Client: An arginine on one of the target's helices catches my eye, a positive charge right beside a patch of hydrophobic side chains. The target is a DUF7673 family protein from an unclassified Pseudomonas, possibly just one domain of it.

Target sequence: MIPYEAKPTPVHKTIVGEKIIAAIRILIRAATTGESDAEPVAAFLLAWHDPIVYGGFSIQDLWGMEESARNAAAILFAWISDNRATPQDLELELVFEAIGARWAN

Starting antibody Fv: VH: DVQLKQSGPGLVQPSQSLSITCTVSGFSLTDYGVHWVRQSPGKGLEWLGVIFGNSKTAYNAAFISRLTISKDNSKSQVFFKMNSLQANDTGIYYCGRLFDDGGLDYWGQGTSVTVSS VL: DIQMTQTTSSLSASLGDRVTISCRASQDVEEFINWYQQKPDGTVKLLIYYVSRLASGVPSRFSGSGSGTDYSLTISNLEQEDIATYFCQQSFFAPTTFGGGTKLEIK

Structure prediction before any mutation:
């Protein structure tokens, strides 16, 4: 059974560190507007967002990212390892589902 | 030939439920999400929630306790149900197809809803 | 929630004019800005998405620009059919939010 959080309350991200917010914003922009590295960046983000629906992320796909996105992914990954939070907890579920709809293959 | 057609009468008694069906054609509900937005004199355009192609939902926190969005993919129908309506829920309710980057490229014709005693 | 502000609620212009409608977000929304046209009969259509991309079937006299918190919609060579209310929307943060609208009238 999915817990009562099937309709979860948004989490205000203004208390999350600026470095992490900046990394997330870089990755979202790359997944949305990047040409060559949009797909591997989207896969990274979607694996964080909802791996049941969108699958996991291949670590070797980091090699397909531009340096700024790769650095942002490293920063975000380290933060995720210490913080059990999802894009929904940061009020980003709509933009992450939009990324999913574009790249859901 | 993308269309979203809304059903449902617009007069609702206070504390009752509102049900609107959005019937879509020209696309599959498994490929596109459908948003619900209302327009009222007091709050303008207000997002209520979405059901995505993968059937996940997201709701505006202001409505989450009384709003349920569901669908039947085989019938090309999206269902909107909101409980406990009050006078300030009066407005025009729209369904809209989710397009790229969160925009809604096709909208239903709107369902005018009046909540009166 | 992100507040979207269209400070001009009503705008009057002549046919053939160039009109700019402004929209400000209460914080940076990463250019996830969309624009809508609502005709007097209530019909709504998407004009612009992701700041500046024209939606299908929209005339090239419509354009969008902006970054950070400040965005605008420009209508060049204003035509009679452009009588409508124009709304901006941010789609980066949940809930997605709309501006209050700018009603455009001809003359």
């Amino acid at each position: 059974m999915i817990p009562y959080e099937a309709k979860p309350t948004p989490v205000h991200k203004t208390i999350v560190g600026e470095k992490i917010i900046a990394a997330i914003r870089i990755l979202i922009r790359a997944a949305t507007t990047g040409e060559s590295d949009a797909e591997p960046v989207a896969a990274f983000l979607l694996a964080w967002h909802d791996p049941i629906v969108y699958g996991g992320f291949s670590i070797q796909d980091l090699w397909g990212m531009e340096e700024s996105a790769r650095n942002a992914a490293a920063i975000l990954f380290a933060w995720i390892s210490d913080n059990r939070a999802t894009p929904q907890d940061l009020e980003l579920e709509l933009v992450f589902e939009a990324i999913g709809a574009r790249w859901a293959n | 030939d993308v269309q979203l057609k809304q059903s449902g009468p617009g007069l609702v008694q206070p504390s009752q439920s509102l049900s609107i069906t959005c019937t879509v054609s020209g696309f599959s509900l498994t490929d596109y999400g459908v948003h619900w937005v209302r327009q009222s004199p007091g709050k303008g355009l207000e997002w209520l929630g979405v059901i995505f192609g993968n059937s996940k939902t997201a709701y505006n926190a202001a409505f989450i306790s009384r709003l349920t969005i569901s669908k039947d993919n085989s019938k090309s129908q999206v269902f909107f149900k909101m409980n406990s309506l009050q006078a300030n829920d009066t407005g025009i309710y729209y369904c809209g197809r989710l397009f790229d980057d969160g925009g809604l490229d096709y909208w239903g014709q709107g369902t005018s809803v009046t909540v009166s005693s | 929630d992100i507040q979207m502000t269209q400070t001009t609620s009503s705008l009057s212009a002549s046919l053939g004019d160039r009109v700019t409608i402004s929209c400000r977000a209460s914080q940076d929304v990463e250019e996830f800005i969309n624009w809508y046209q609502q005709k007097p009969d209530g019909t709504v259509k998407l004009l612009i998405y992701y700041v500046s991309r024209l939606a299908s079937g929209v005339p090239s006299r419509f354009s969008g620009s902006g970054s950070g918190t400040d965005y605008s919609l420009t209508i060049s060579n204003l035509e009679q059919e452009d009588i409508a209310t124009y709304f901006c929307q941010q789609s980066f943060f949940a809930p997605t939010t709309f501006g209050g609208g700018t009603k455009l009238e001809i003359k």

Consultant: That is Arg25, and the patch comprises Ile28, Leu92, Leu94 and Val95. All structures and binding effects here are computed predictions, not measurements. Numbering runs sequentially along each chain; binder residues carry VH or VL, and the rest are the target's. Each mutant is compared with the parent, the best design so far.

Client: What happens to binding with VH F52L/T57N? In CDR-H2, VH Phe52 rests against Glu97, while VH Thr57 has no lasting contact.

Consultant: Binding probably deteriorates. The leucine still meets Glu97 and the asparagine stays free, but VH Asn54 loses its hydrogen bonds to Tyr54 and Glu97. The pair may unsettle the loop.

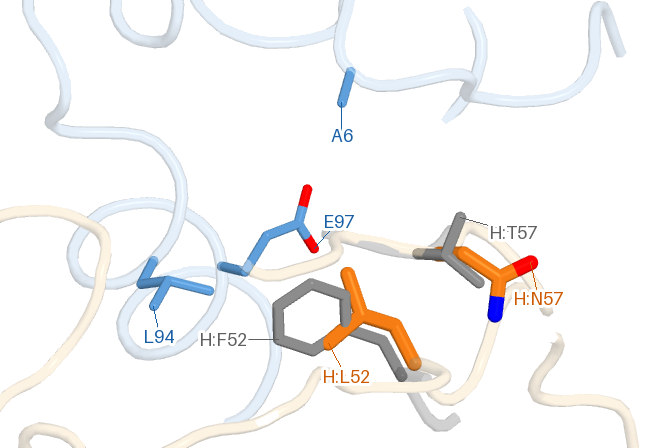
VH F52L/T57N near Leu94 and Glu97, with old side chains gray, new ones orange and target residues blue. Throughout, dashed lines are the polar contacts of just the one model drawn; some don't hold up in repeat predictions, and the text doesn't count them.

Client: Would VL S91G/F92P be preferred? In CDR-L3, VL Ser91 grazes Val95 and VL Phe92 lies across Arg25, Ile28 and Leu92.

Consultant: No, the parent is predicted to bind far better. The mutant has no reliable pose, so its contacts are unknown. Losing the ring while changing the backbone's flexibility plausibly disrupts the loop.

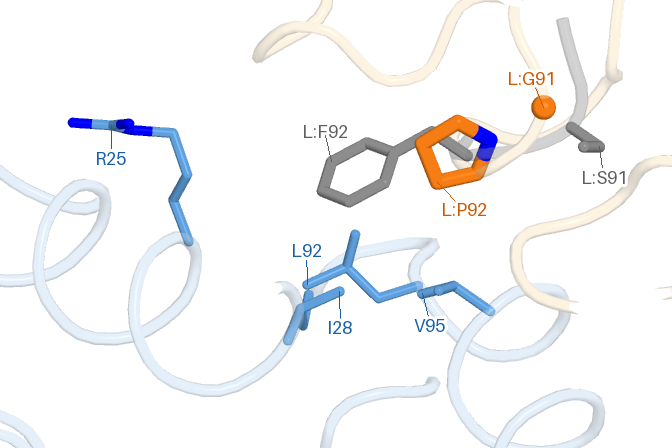
VL S91G/F92P near Arg25, Ile28, Leu92 and Val95.

Client: Categorise VH N54R with VL Y50K. VH Asn54 hydrogen-bonds to Tyr54 and Glu97; VL Tyr50, in CDR-L2, leans on Thr32 and Thr33.

Consultant: Affinity-neutral, as modelled, so the parent stays. The arginine lies against Val53 and the lysine finds no stable partner. The original contacts seem dispensable in this combination.

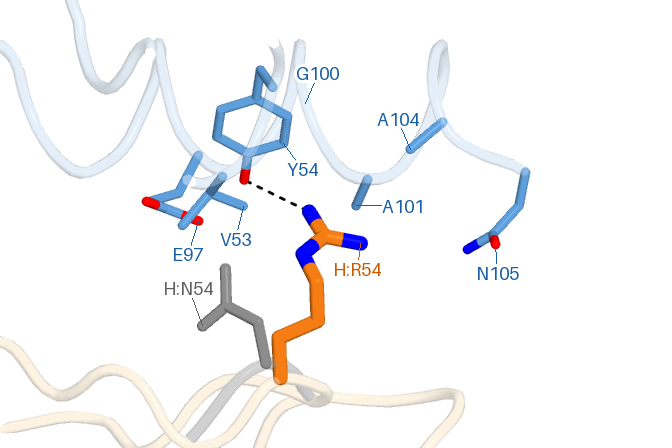
VH N54R near Val53, Tyr54 and Glu97.

Client: Does VH D101L with VL A94S/T96S gain or lose affinity? VH Asp101, in CDR-H3, skims Thr32. VL Ala94 makes a backbone-to-backbone hydrogen bond with Glu91, and both it and VL Thr96 contact Leu94.

Consultant: It gains predicted affinity and becomes the parent. VH Leu101 settles against Thr32 and Arg102. VL Ser94 keeps alanine's contacts and adds a hydrogen bond to Glu93, while VL Ser96 only brushes Leu94. VH Asn54 switches to Asp50. The new hydroxyl and added packing may both help, but no edit is isolated.

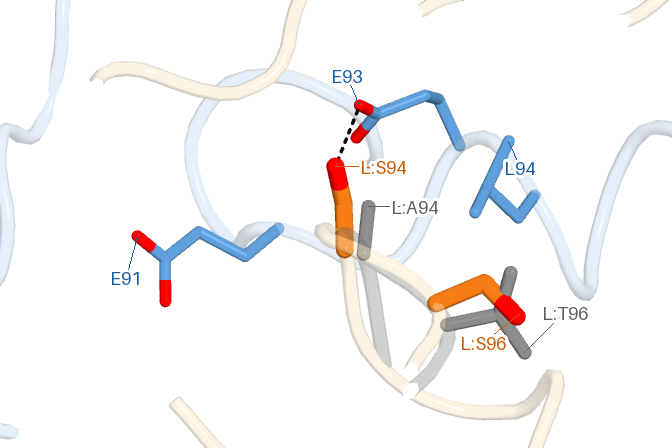
VL A94S/T96S near Glu91, Glu93 and Leu94.

Client: Help me understand recognition with VH L101I/G102D and VL F92Q. VH Leu101 contacts Thr32 and Arg102, VH Gly102 grazes Ala98, and VL Phe92 covers Ile28, Leu92 and Val95.

Consultant: Predicted recognition suffers badly. The isoleucine meets Thr32 and Ala98, the aspartate has no partner, and the glutamine makes only glancing contacts. A polar amide is probably a poor cover for that hydrophobic patch.

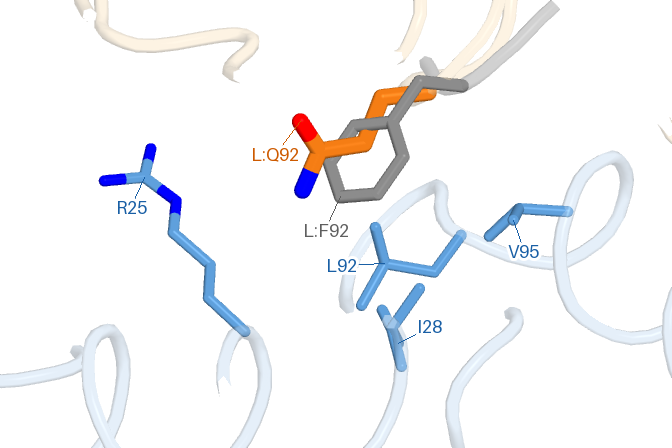
VL F92Q near Arg25, Ile28, Leu92 and Val95.

Client: What happens with VH N54L and VL Y50L? VH Asn54 bonds to Asp50 and touches Val53; VL Tyr50 bonds to Thr32 and touches Thr33.

Consultant: Binding probably weakens. VH Leu54 keeps Val53, but VL Leu50 falls out of contact, and VL Phe32 loses Thr32. Since arginine and lysine are tolerated here in the starting design, these positions may simply prefer polar side chains to leucines.

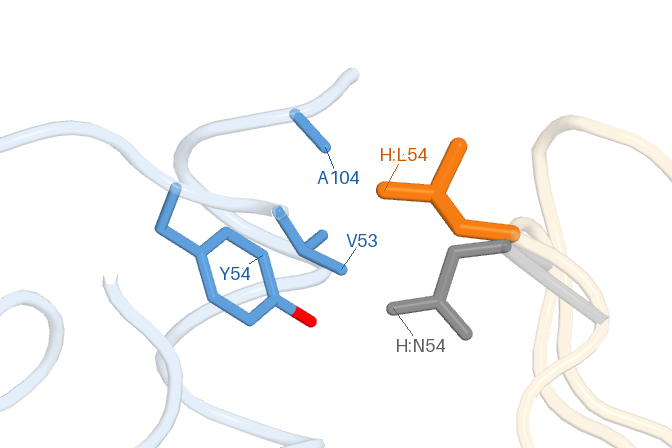
VH N54L near Val53 and Tyr54, with the old binder overlaid on the new pose.

Client: Would VH G102P with VL D28Y/F32A be preferred? VH Gly102 skims Ala98. In CDR-L1, VL Asp28 has a backbone hydrogen bond with Arg25, and VL Phe32 sits against Ile28, Thr32 and Val95.

Consultant: No, the parent wins by a wide predicted margin. The proline reaches Leu94 and Val95, but neither new VL residue holds a contact. Alanine likely leaves a hollow where the ring lay.

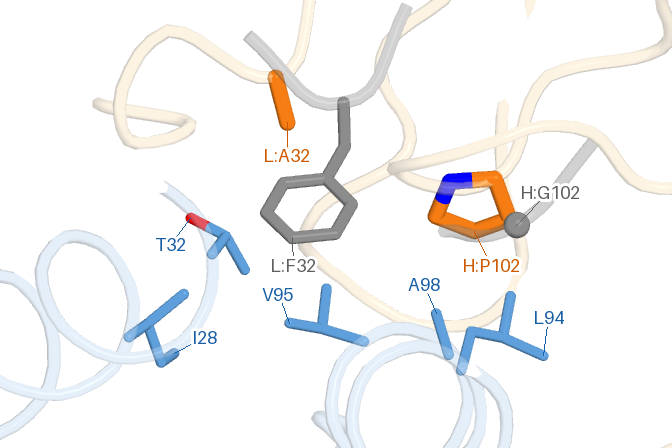
VL F32A and VH G102P near Ile28, Thr32, Leu94 and Val95.

Client: Categorise VL F92T/F93W. VL Phe92 covers Ile28, Leu92 and Val95, and VL Phe93 also meets Leu92.

Consultant: Affinity-reducing, in the prediction. Tryptophan keeps Leu92, whereas threonine loses Ile28 and only brushes Glu91, Leu92 and Val95. It is probably too short to span the patch.

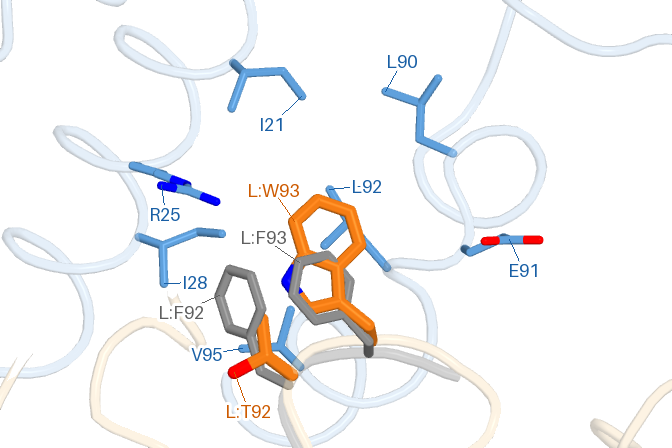
VL F92T/F93W near Ile28, Leu92 and Val95.

Client: Does VH D100G with VL F32L gain or lose affinity? VH Asp100 forms a salt bridge with Arg102; VL Phe32 touches Ile28, Thr32 and Val95.

Consultant: It is expected to lose affinity. Glycine gives up the salt bridge and just grazes Ala98, and leucine retains only Val95. Either the missing charge or the smaller hydrophobic surface could be responsible.

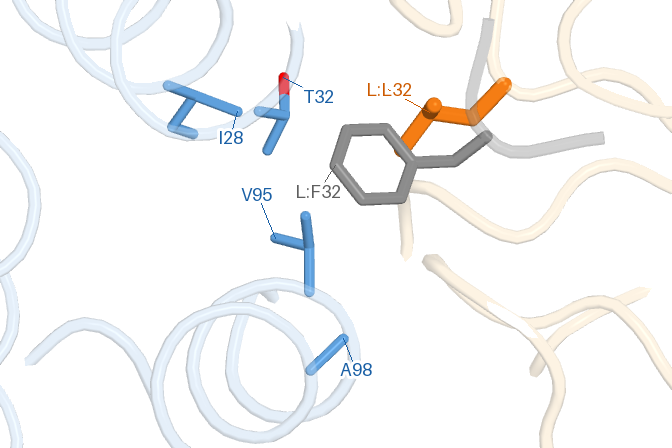
VL F32L near Ile28, Thr32 and Val95.

Client: How is recognition affected by VH F52I with VL S91T/S96G? VH Phe52 now contacts Glu93, Leu94 and Glu97. Both VL serines lightly touch Leu94, and VL Ser91 also grazes Val95.

Consultant: Predicted recognition looks essentially the same, so the parent stands. Isoleucine keeps only Glu97, and the VL replacements remain peripheral. A ring at VH 52 is apparently not essential in this setting.

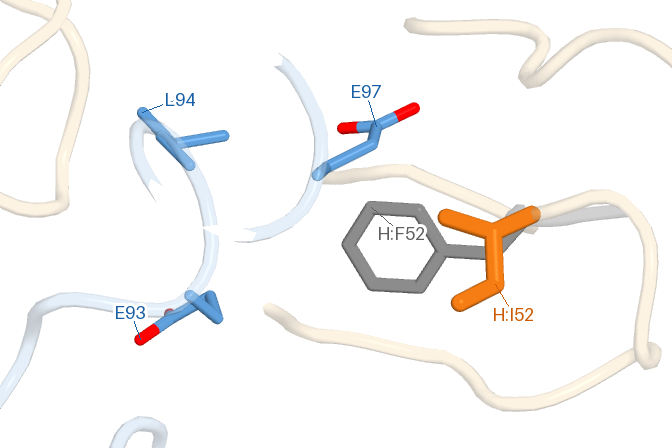
VH F52I near Glu93, Leu94 and Glu97.

Client: What happens with VH L101D and VL E30D? VH Leu101 rests on Thr32 and Arg102; VL Glu30 lies along Arg25 and forms salt bridges with it and Arg29.

Consultant: Binding probably stays level, and the parent is kept. The shorter VL Asp30 loses both bridges, but VH Asp101 pairs with Arg102 and VL Asp28 with Arg25. These may compensate, and the result cautions against crediting VH Leu101 alone for the earlier gain.

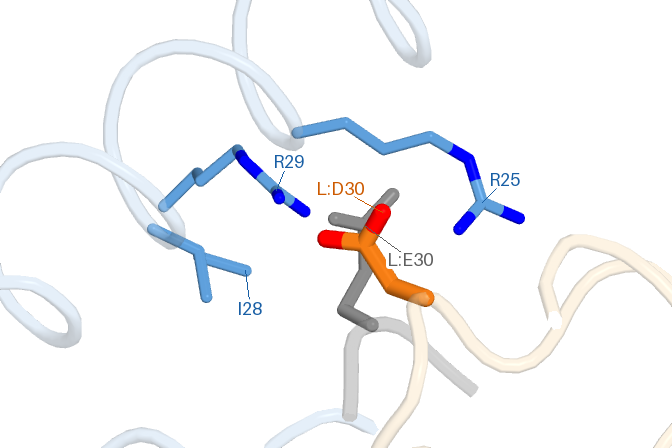
VL E30D near Arg25, Ile28 and Arg29.

Client: Would VH N54V with VL E30Y/F92W be preferred? The old residues engage, respectively, Asp50 and Val53; Arg25 and Arg29; and Ile28, Leu92 and Val95.

Consultant: No, the parent is predicted to bind better. The pose shifts, with valine against Val53 and Tyr54, tyrosine against Ile21 and Arg25, and tryptophan against Arg25, Ile28 and Leu92. The extra bulk may displace the binder, and the new packing apparently fails to repay the lost polar bonds.

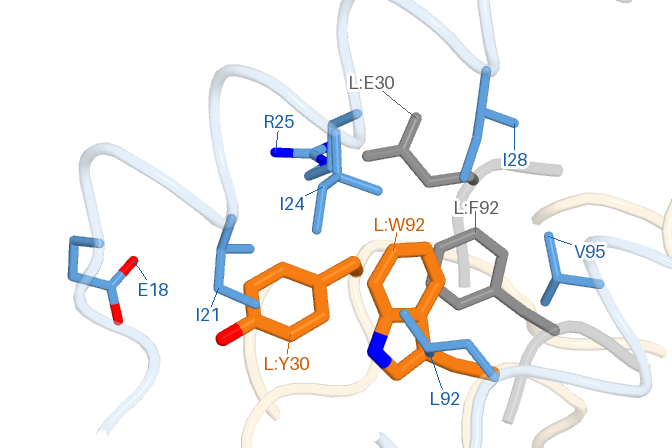
VL E30Y/F92W near Ile21, Arg25, Ile28 and Leu92.

Client: Categorise VH A58G with VL F32I. VH Ala58 touches Glu93, and VL Phe32 spans Ile28, Thr32 and Val95.

Consultant: Affinity-reducing, as computed. Glycine merely brushes Gln88, and isoleucine, like leucine, holds only Val95. This suggests that a broad ring is needed to reach all three residues.

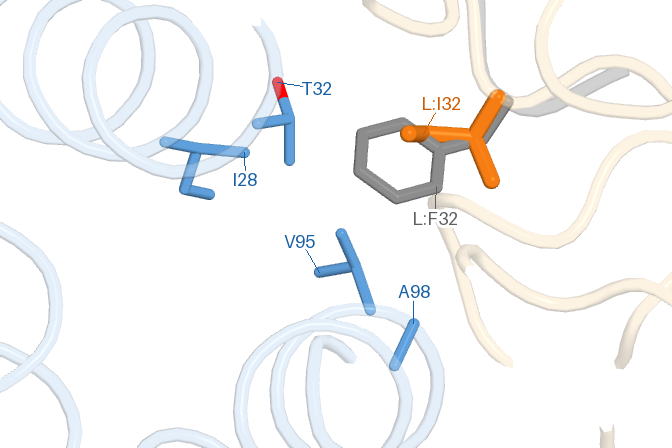
VL F32I near Ile28, Thr32 and Val95.

Client: Does VH N54S with VL F92Y gain or lose affinity? VH Asn54 engages Asp50 and Val53; VL Phe92 covers Ile28, Leu92 and Val95.

Consultant: Neither; predicted affinity is conserved, and the parent remains. Serine keeps Val53, and tyrosine keeps all three hydrophobic contacts, probably because its ring matches phenylalanine's in size and shape.

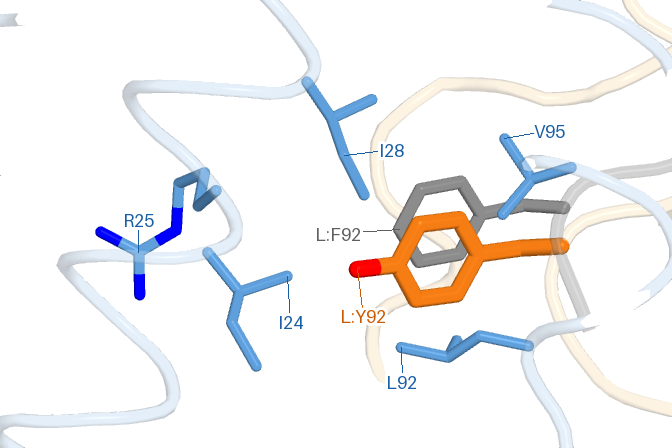
VL F92Y near Ile28, Leu92 and Val95.

Client: What about recognition with VH F52L/L101M/G102S? VH Phe52 contacts Glu93, Leu94 and Glu97, VH Leu101 meets Thr32 and Arg102, and VH Gly102 skims Ala98.

Consultant: Recognition is predicted to suffer. Leucine keeps only Glu97 and methionine only Thr32. Serine adds a hydrogen bond to the Leu94 backbone, which seemingly cannot offset the thinner packing.

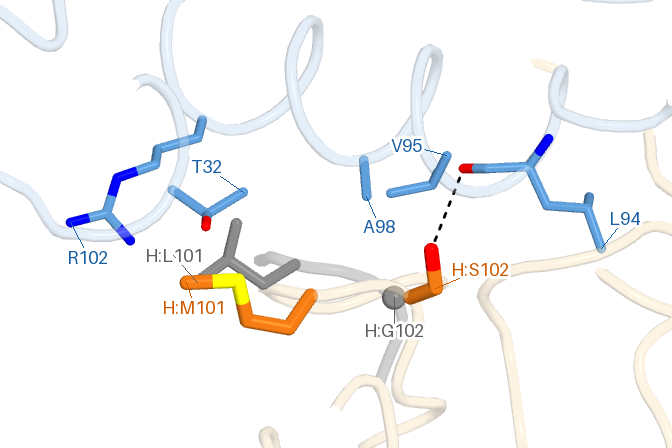
VH L101M/G102S near Thr32, Leu94 and Arg102.

Client: What happens with VH S55G and VL E30Q? VH Ser55 has no lasting contact, while VL Glu30 forms salt bridges with Arg25 and Arg29.

Consultant: Binding probably improves, and this mutant becomes the parent. Glutamine lies along Arg25, hydrogen-bonding to both its side chain and backbone; unlike glutamate, it can donate a bond as well as accept one. The glycine touches nothing but may let CDR-H2 relax, since VH Asn54 returns to Tyr54 and Glu97. Either edit could drive the gain.

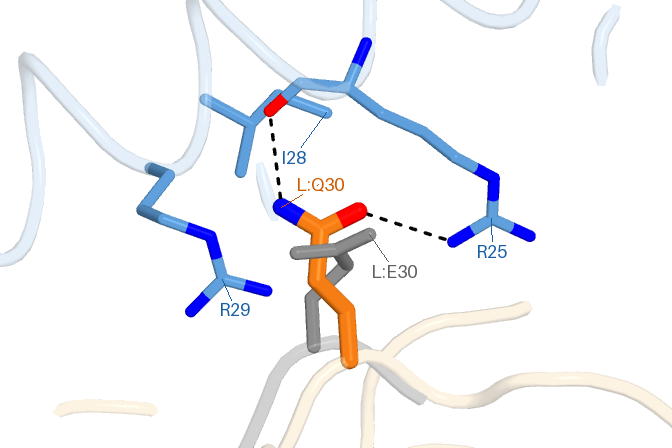
VL E30Q near Arg25, Ile28 and Arg29.

Client: Would VH F52M with VL F93Y be preferred? VH Phe52 rests on Glu97, and VL Phe93 on Leu92.

Consultant: No, the parent is expected to bind far better. Both contacts survive, and methionine adds Glu93, though VH Asn54 again trades Tyr54 and Glu97 for Asp50. The contacts do not explain so large a drop.

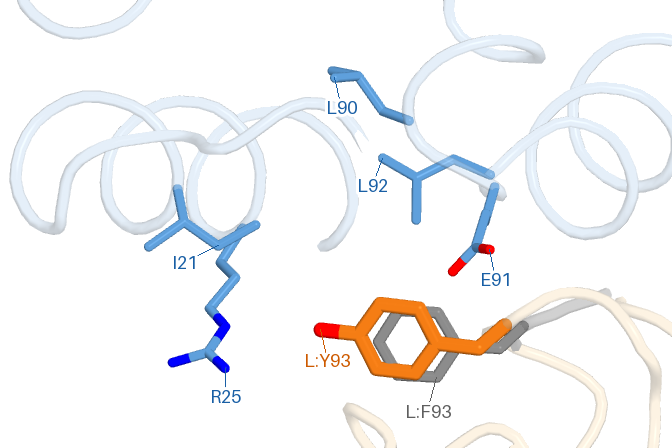
VL F93Y near Glu91 and Leu92.

Client: Categorise VH F52Y with VL E31L/Y50R. VH Phe52 meets Glu97, VL Glu31 forms a salt bridge with Arg29, and VL Tyr50 leans on Thr32 and Thr33.

Consultant: Strongly affinity-reducing, by prediction. VH Tyr52 keeps Glu97, but the leucine only grazes Arg29, the arginine sits near the like-charged Arg102, and VL Gln30 loses its bonds to Arg25. A lost salt bridge plus repulsion is a plausible cause; the tolerated lysine at VL 50 shows no such close approach.

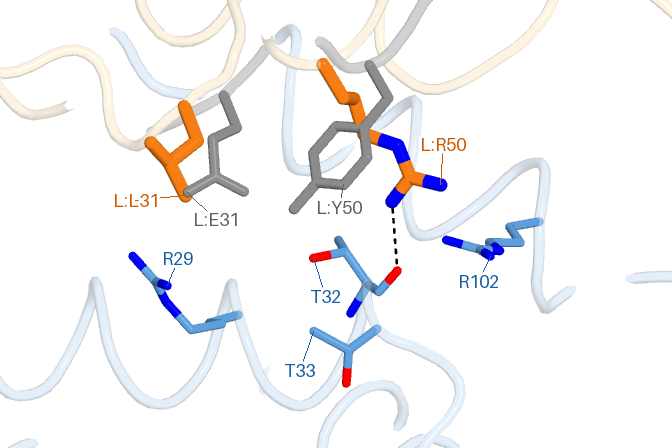
VL E31L/Y50R near Arg29, Thr32, Thr33 and Arg102.

Client: Which design comes out best, and what does this target want?

Consultant: The best carries VH S55G/D101L and VL E30Q/A94S/T96S. It is predicted to bind far better than the start, with a confidently modelled interface.

Its sequence: VH: DVQLKQSGPGLVQPSQSLSITCTVSGFSLTDYGVHWVRQSPGKGLEWLGVIFGNGKTAYNAAFISRLTISKDNSKSQVFFKMNSLQANDTGIYYCGRLFDLGGLDYWGQGTSVTVSS VL: DIQMTQTTSSLSASLGDRVTISCRASQDVQEFINWYQQKPDGTVKLLIYYVSRLASGVPSRFSGSGSGTDYSLTISNLEQEDIATYFCQQSFFSPSTFGGGTKLEIK

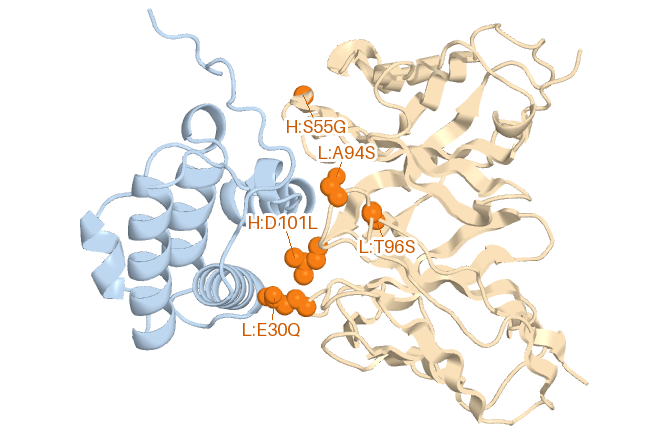
The whole final complex, with the target pale blue, the binder pale orange and side chains that differ from the start as orange spheres.

Consultant: The predictions favor aromatic cover for Ile28, Leu92 and Val95: phenylalanine at VL 32 and VL 93, and phenylalanine or tyrosine at VL 92. Around that core they favor polar partners. VL Asp28 and VL Gln30 hold Arg25, VL Glu31 pairs with Arg29, and VL Ser94 bonds to Glu91 and Glu93. VH Lys56 bridges Asp50 and Glu97, with a polar residue at VH 54 and phenylalanine, or possibly isoleucine, at VH 52. VH Leu101 suits Thr32, though aspartate also appears workable.

Because the edits come in groups, the cautions are inferences too. The predictions disfavor shrinking the rings at VL 32 and VL 92, enlarging those at VL 92 and VL 93, putting aliphatic residues at VH 54, removing the acid facing Arg29, and bringing more positive charge close to Arg102.